# Mutating a nanobody against a transposase DDE domain

The target is a transposase DDE domain-containing protein from Bacillota.

Target sequence: MFCYNLNTACDRYGFVLGVHVSSGNVHDSKNFVPIFDQVKEKFPQMKAAVADAGYVTPHIAKHCFDNNVIPVLPYKRPMTKDGFFRKHEYVYDEHFDEYICPKEELLTYSRTDRDGYRLYHSNPSVCKNCDALSQCTQGKENKKTITRHIWTEYLEEANHLRHTPYNKKLYSLRSQTIERVFADFKEKHGMRYTHYRGKDKVRDEAMLAFACMNMKKLATWLSKAA

Starting nanobody, numbered sequentially along the chain: QVQLVESGGGSVQAGGSLRLSCAASGSTSRITIMGWYRQAPGKQRELVAAITRFGVTDYADFVKGRFTISRDNAKNTVYLQMNSLKPEDTAVYYCKASKYVRSGGGRIYDYWGQGTQVTVSS

A model of the two together, with the target as the first chain:
């Protein structure tokens, strides 16, 4: 039996708008762009894309903005150990391309790696005398390193937008829609365990099941309007 | 502490065009959304158009492609190009800027301009 990830997009009414199938070892965030592009092509008037914490990345935020879509993303809790400064406590200075630590010392640019992450380092000579060093880094070099993706500003803007009434309202609708649609798909339409081999056949079975769900929802919706 | 100064309002005949400008000054870092609202006498203030820092736009349905919002982040200025103006577009147009402030876990503060009168004669 092969494992597959099913990724779906739906509107606020629970209509399924797109499906993407990947192998079970692919991160969910890698599947966002294919689904997004399917939905945006079908619905060019799409104004917002709501996603869960697995989709909080610079690439996804940038893709939304580039396509005239508001990213509606949740807060993603950093994996910072208790007693350590969190990443947002280091302030990026755009004019000088530097980070400023909570003790107002600088982390300066070192290099950009091939994946697009810029590396910023503190000065170990300064940090070895810092009274907050134990809250900053566990490294023996007394050097704090921060990475910043070249598209981090798009993710930062998406995080700022999280506080708007618009994003708050749309994010609150997420559990009413996508989680219910996915649970209904698994329980009511026979897709709990796939017996198909190959990604294309799993995709076709999933698309057929979701089409049935959409037609059923549309019929219900039309009967209420009449 | 953001100050907004609108300009470009005035009188025009139906079918004409106007370009509104709004410049933000003061503590302008982290302005997320800028936009235009309007209020006709006896009516509630309503959204006309909004634009995010990275250019995502939202337009009220009554705009119907006649208005275009744009933004120059370096100047902290938002523009509204208003074409094919109708008498029902007559209103005071207000600039709005929404700023993210980190304190208290993050908040959005809204700032408004004084408004500029747009009058469209039939």
């Amino acid at each position: 039996m092969f494992c597959y990830n099913l990724n779906t997009a739906c509107d606020r009414y629970g209509f399924v708008l797109g499906v993407h199938v990947s192998s079970g070892n692919v991160h969910d965030s890698k599947n966002f762009v294919p689904i997004f592009d399917q939905v945006k092509e079908k619905f060019p008037q799409m104004k917002a894309a709501v996603a869960d914490a697995g989709y909080v990345t610079p690439h996804i935020a940038k893709h939304c903005f580039d396509n005239n879509v508001i990213p509606v993303l949740p807060y993603k809790r950093p994996m910072t150990k208790d007693g350590f400064f969190r990443k947002h406590e280091y302030v990026y200075d755009e004019h000088f391309d530097e980070y400023i630590c909570p003790k107002e010392e600088l982390l300066t640019y070192s290099r950009t790696d091939r994946d697009g992450y810029r590396l910023y380092h503190s000065n170990p000579s300064v940090c070895k005398n810092c009274d907050a060093l134990s809250q900053c880094t566990q490294g023996k070099e007394n050097k704090k390193t921060i990475t910043r993706h070249i598209w981090t500003e798009y993710l930062e803007e998406a995080n700022h937008l999280r506080h708007t009434p618009y994003n708050k309202k749309l994010y609150s609708l997420r559990s009413q829609t996508i989680e219910r649609v996915f649970a209904d798909f698994k329980e009511k339409h026979g897709m709990r365990y796939t017996h198909y081999r190959g990604k294309d056949k799993v995709r076709d079975e999933a698309m057929l099941a979701f089409a049935c769900m959409n037609m059923k929802k549309l019929a219900t919706w039309l009967s209420k309007a009449a | 502490q953001v100050q907004l100064v609108e300009s470009g309002g005035g009188s025009v005949q139906a079918g004409g065009s106007l370009r509104l400008s709004c410049a933000a000054s003061g503590s302008t870092s982290r302005i997320t959304i800028m936009g235009w609202y309007r209020q006709a006498p006896g009516k509630q203030r309503e959204l006309v158009a909004a634009i995010t820092r990275f250019g995502v736009t939202d337009y009220a349905d009554f705009v119907k492609g006649r208005f275009t919002i744009s933004r120059d982040n370096a100047k902290n200025t938002v523009y509204l190009q208003m074409n094919s103006l109708k008498p029902e577009d007559t209103a005071v147009y207000y600039c709005k800027a929404s700023k993210y402030v980190r304190s208290g876990g993050g908040r959005i503060y809204d700032y408004w301009g004084q408004g500029t009168q747009v009058t469209v004669s039939s």

All structures and effects on binding described here come from computer prediction, and none has been measured at the bench.

## Y100H

Tyr100, in the nanobody's CDR3, rests against the target's His160 and His163, about a turn apart on one helix. With histidine in its place, the mutant comes out far behind the starting design in the prediction. The model can no longer place the nanobody reliably, so there are no new contacts to interpret. A smaller, more polar ring probably covers the target histidines less well.

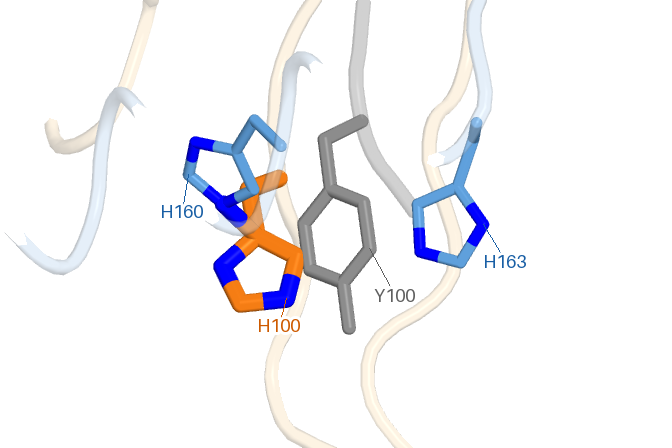
Y100H beside the target's His160 and His163, with the old side chain in gray, the new one in orange and target residues in blue. Only one of the repeated predictions is pictured each time, with dashes for its possible hydrogen bonds; some don't hold up in repeat predictions, and the text doesn't count them.

## V56F

In CDR2, Val56 nestles among the target's Phe65, Asn68, Val69 and Ile70. Phenylalanine keeps the position hydrophobic and adds bulk. This mutant scores far below the starting design and has no dependable docked position. The likely trouble is size, since a site that closely surrounds a valine may have no room for a benzyl group.

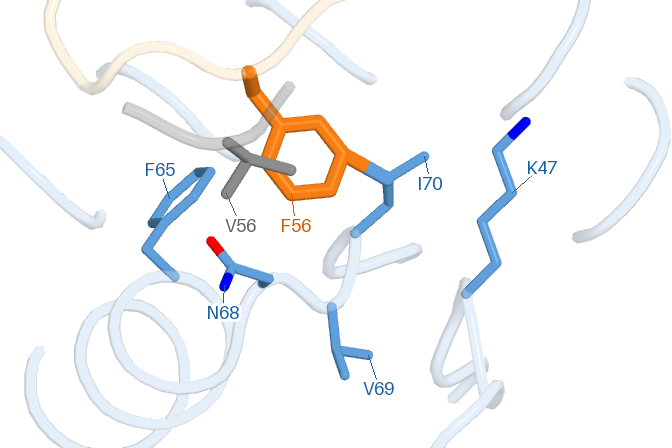
V56F among the target's Lys47, Phe65, Asn68, Val69 and Ile70.

## G106S

Gly106 of CDR3 makes a backbone hydrogen bond to the target's His163. When it becomes serine, the modelled interface deteriorates relative to the start. Ser106 lies against His163, but the hydrogen bond is gone. Glycine allows backbone angles that other residues find costly, and the loop may need that freedom to line up the bond.

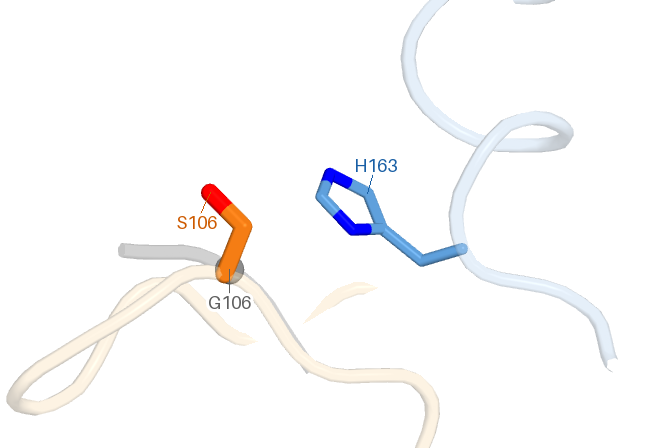
G106S next to the target's His163.

## D58G

Asp58 in CDR2 forms a salt bridge with Lys47, on a target loop, and glycine removes its side chain altogether. The mutant falls far behind the starting design, and the predicted complex becomes uncertain. Losing the charge pair is the simplest explanation, though a more flexible backbone could contribute.

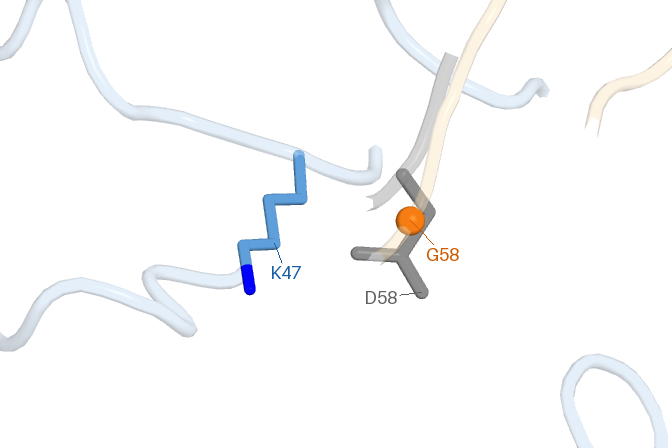
D58G and the target's Lys47.

## Y100N

Here asparagine replaces the nanobody's Tyr100, the residue lying on the target's His160 and His163. The result scores far below the start, with no convincing arrangement of the two chains. Taken with Y100H, this suggests that the site values tyrosine's broad aromatic surface, which a smaller polar side chain cannot supply.

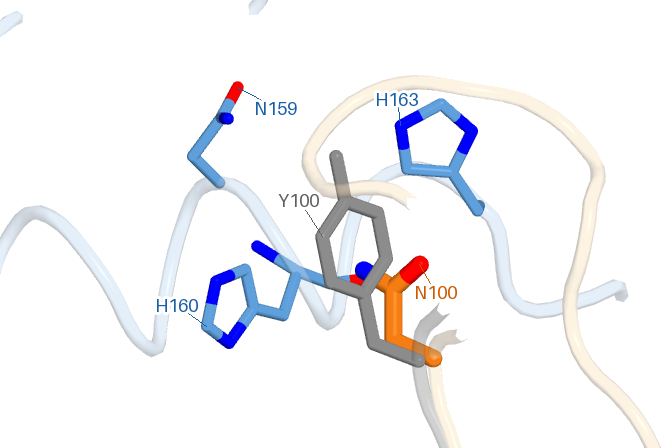
Y100N superimposed on the earlier design's pose, with the target's Asn159, His160 and His163.

## G106R + I108A

Two CDR3 positions change together. Gly106, hydrogen bonded to the target's His163, becomes arginine, while Ile108, which contacts the target's His163 and Thr164, shrinks to alanine. In the prediction the pair lands far behind the starting design, and its placement is too uncertain to read. Arginine may distort the loop and alanine may leave a gap, but their effects cannot be separated.

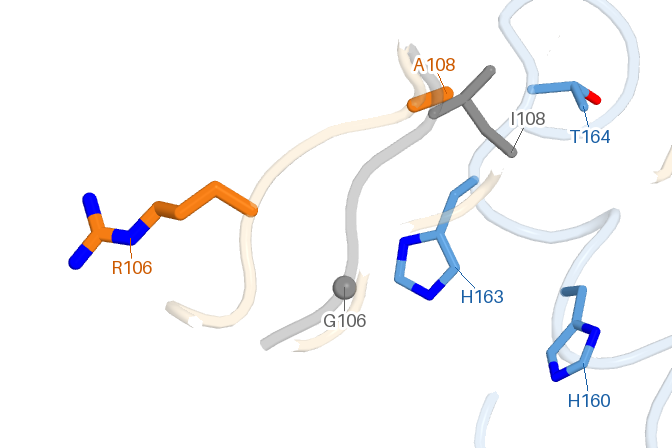
G106R + I108A laid onto the earlier design's pose, near the target's His160, His163 and Thr164.

## Y100H + R102Y

Histidine again replaces Tyr100 over the target's His160 and His163. It is joined by tyrosine at the nanobody's Arg102, which only grazes the target's His88. The modelled interface deteriorates sharply from the start, leaving no trustworthy pose. Y100H alone does much the same, so the added tyrosine evidently offers no rescue, and its own effect is unknown.

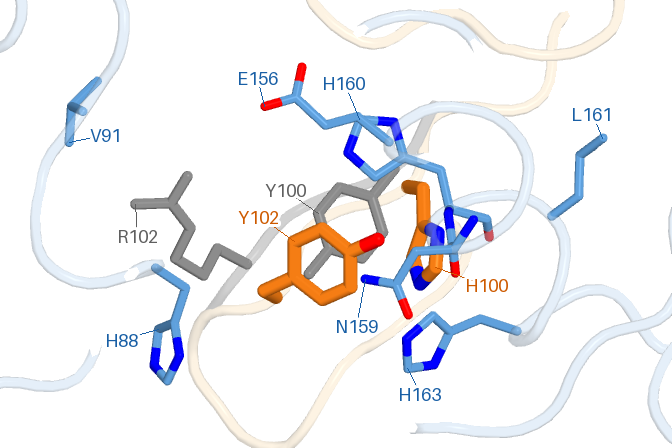
Y100H + R102Y overlaid on the earlier design's pose, with target residues including His88, Val91, His160 and His163.

## I33R

Ile33 of CDR1 makes a hydrophobic contact with the target's Leu161. Arginine at this position scores far below the starting design, and the model finds no clear way to dock it. Presumably a long, charged side chain is hard to accommodate against leucine, which offers nothing to repay the cost of stripping water from the charge.

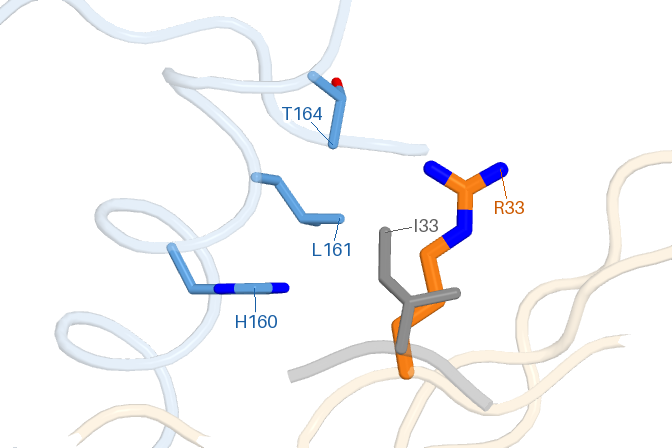
I33R with the target's His160, Leu161 and Thr164.

## R102L + G105R

This mutant puts leucine at Arg102 and arginine at Gly105, CDR3 residues that merely brush the target's His88 and His163, respectively. It comes out far behind the start, with no reliable complex predicted. Such faint contacts do not explain so large a loss. A change in loop shape is possible, but neither mutation is tested alone.

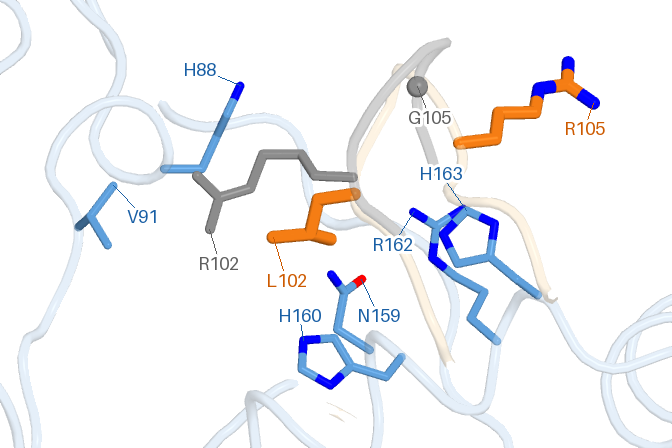
R102L + G105R placed on the earlier design's pose, with target residues including His88, Arg162 and His163.

## R30Y

Arg30 in CDR1 leans on the target's His160 and is now exchanged for tyrosine. The mutant comes out ahead of the starting design in the prediction, making it the best design so far, and R30Y is carried forward. Tyr30 touches the same histidine, so no new partner accounts for the gain. A rigid aromatic ring may simply fit against the imidazole better than a flexible, charged chain does.

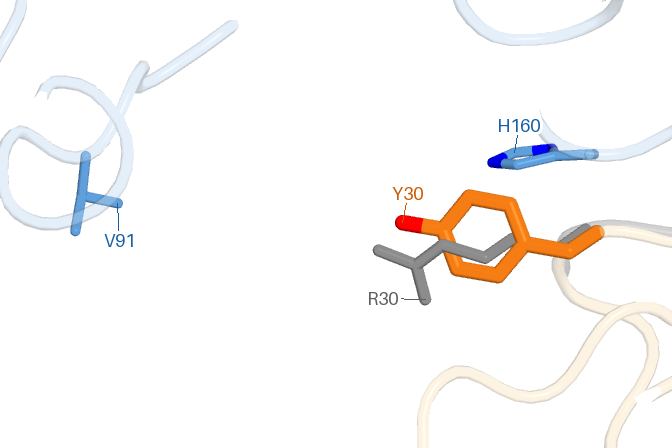
R30Y beside the target's Val91 and His160.

## T52L + T57N

In CDR2, Thr52 only skims the target's Phe65 and Ile70, while Thr57 makes a backbone hydrogen bond to the target's Asn68. They become leucine and asparagine, respectively. The modelled interface improves over R30Y alone, and both mutations join it in the best design so far.

Leu52 now reaches the target's Leu161, and Asn57 keeps the backbone bond. Nearby, the nanobody's Asp58 settles against its target partner Lys47, while Val56 loses touch with the target's Ile70. The new contact between leucines is an attractive explanation, since it should bury hydrophobic surface, but the credit belongs to the two mutations jointly.

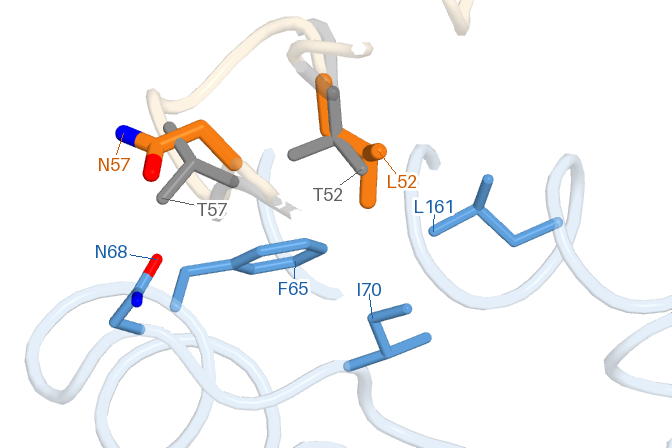
T52L + T57N with the target's Phe65, Asn68, Ile70 and Leu161.

## R53G

Arg53 of CDR2 forms salt bridges with the target's Glu153 and Glu157 and also lies along the latter. Cut back to glycine, it gives a mutant that scores far below the best design so far and cannot be docked with confidence. The glutamates make an acidic patch on one face of the helix, and arginine probably anchors the loop there through both its charge and its reach.

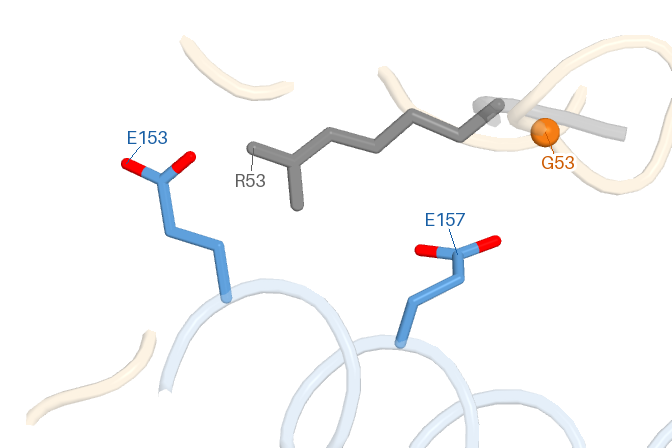
R53G opposite the target's Glu153 and Glu157.

## I108F

Phenylalanine replaces Ile108, the CDR3 residue sitting against the target's His163 and Thr164. The mutant comes out far behind the best design so far in the prediction.

Phe108 keeps those partners and adds the target's His160, and the nanobody's Thr32 picks up the target's Leu161. However, the backbone bond from the nanobody's Gly106 to His163 disappears, and its Asp58 no longer lies snugly against the target's Lys47. The larger ring seems to shift the interface, buying new contacts at the expense of more useful ones.

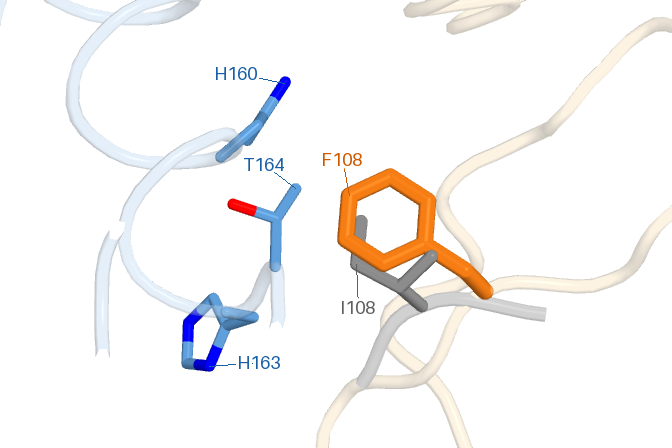
I108F against the target's His160, His163 and Thr164.

## L52I

The nanobody's Leu52, in contact with the target's Leu161, changes to its isomer isoleucine. This mutant scores below the best design so far. Ile52 still touches Leu161, so the contacts leave the difference unexplained. Branching closer to the backbone may make the fit less comfortable.

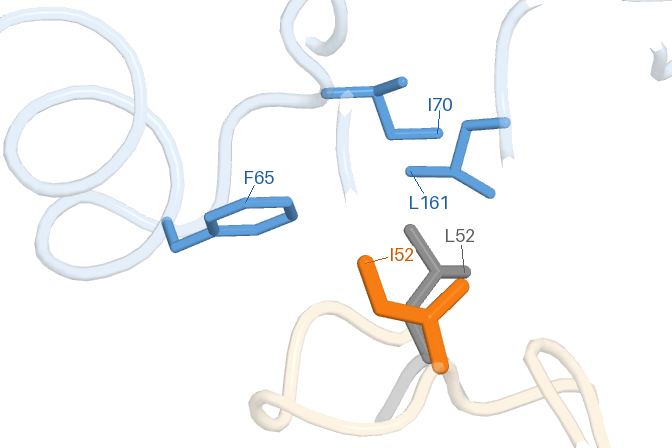
L52I among the target's Phe65, Ile70 and Leu161.

## Y30S + I108T

Tyr30, on the target's His160, becomes serine, and Ile108, on the target's His163 and Thr164, becomes threonine. Compared with the best design so far, the modelled interface deteriorates severely, and no well-defined pose remains. Both mutations trade packing surface for a small hydroxyl-bearing side chain, which plausibly loosens the hold on this stretch of the target. Either or both could be responsible.

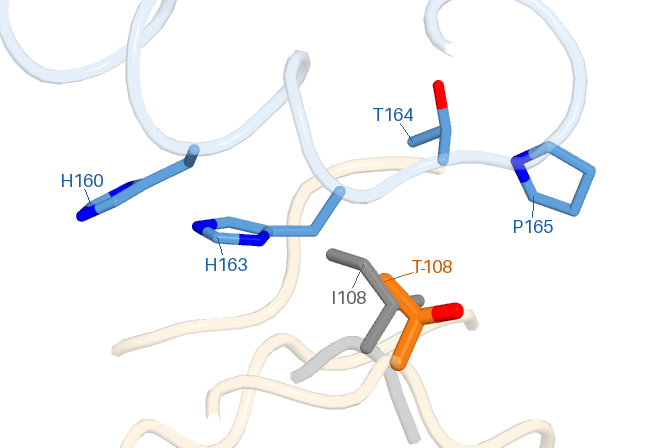
The I108T mutation with the target's His160, His163, Thr164 and Pro165.

## L52V + G106V

Valine goes in both at Leu52, which meets the target's Leu161, and at Gly106, whose backbone bonds to the target's His163. The prediction puts this mutant far behind the best design so far and gives it no settled position on the target. Valine may be too short at 52 and too restrictive for the backbone at 106. That would agree with L52I and G106S, although the share of each mutation is unknown.

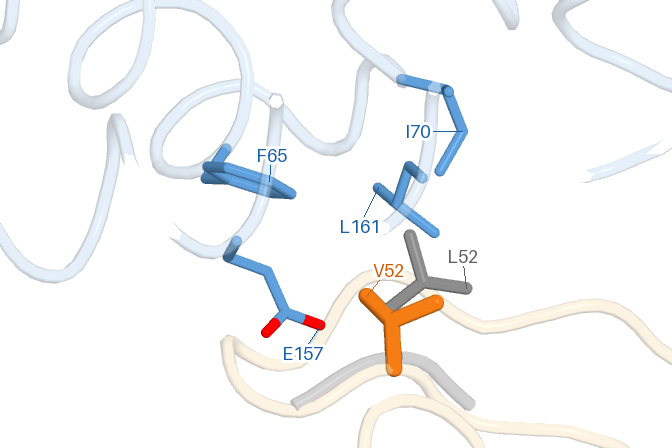
The L52V mutation with the target's Phe65, Ile70, Glu157 and Leu161.

## T32Y + G105Q

Thr32 in CDR1, which lies against the target's Glu157, becomes tyrosine. Gly105 in CDR3, only just in reach of the target's His163, becomes glutamine. The mutant scores far below the best design so far.

Tyr32 leaves Glu157 for the target's Leu161 and Thr164, and Gln105 finds no consistent partner. The nanobody's Leu52 gains contact with the target's Ile70, but its Asp58 loses close packing with the target's Lys47, and His163 loses both the Gly106 hydrogen bond and the Ile108 contact. As with I108F, added bulk may be nudging CDR3 out of place, though either mutation could be the cause.

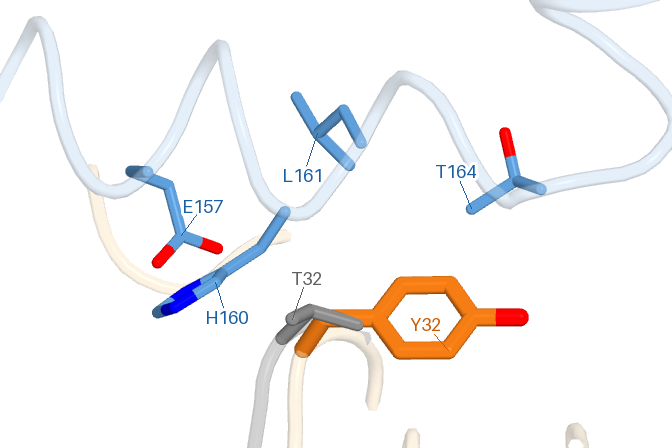
The T32Y mutation with the target's Glu157, His160, Leu161 and Thr164.

## R30Y + T52L + T57N

The best design overall carries R30Y + T52L + T57N. It comes out far ahead of the starting nanobody in the prediction, and confidence in its modelled interface is moderate.

Final sequence: QVQLVESGGGSVQAGGSLRLSCAASGSTSYITIMGWYRQAPGKQRELVAAILRFGVNDYADFVKGRFTISRDNAKNTVYLQMNSLKPEDTAVYYCKASKYVRSGGGRIYDYWGQGTQVTVSS

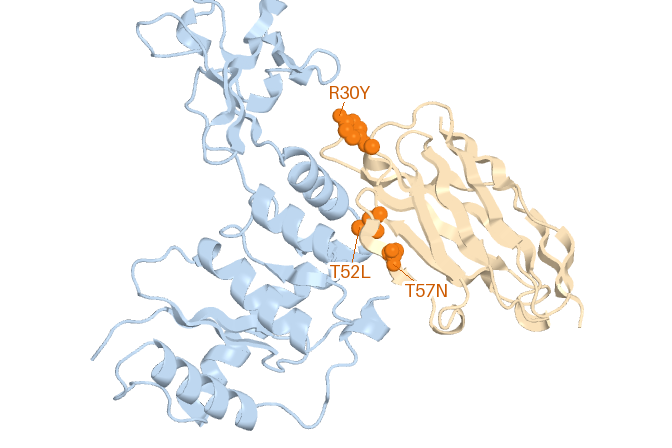
The whole final complex, with the target in pale blue, the nanobody in pale orange and the side chains that differ from the start as orange spheres.

## What this target wants from a binder

The predictions favor a binder that follows the changing chemistry of the target helix from Glu153 to His163. At the acidic end, that means the nanobody's Arg53 paired with Glu153 and Glu157, with the small Thr32 alongside. In the middle, the target's Leu161 suits the aliphatic Ile33 and Leu52, with leucine preferred over isoleucine at 52. The target histidines suit aromatic partners, Tyr30 on His160 and Tyr100 across His160 and His163. The nanobody's Gly106 and Ile108 complete that end with a backbone hydrogen bond and a medium-sized hydrophobic side chain.

Beside the helix, CDR2 carries the modelled interface. Its Phe54 spans the target's Phe65, Glu153, Tyr154 and Glu157, and its compact Val56 fits against the target's Phe65, Asn68 and Val69. Position 57 bonds to Asn68 through the backbone as either threonine or asparagine, and Asp58 supplies a negative charge for the target's Lys47.

The predictions disfavor removing the salt bridges, putting arginine against the target's Leu161, replacing Tyr100 with a smaller polar residue or giving Gly106 a side chain. They also disfavor phenylalanine at binder positions 56 and 108, where matching the available space appears to matter more than adding surface.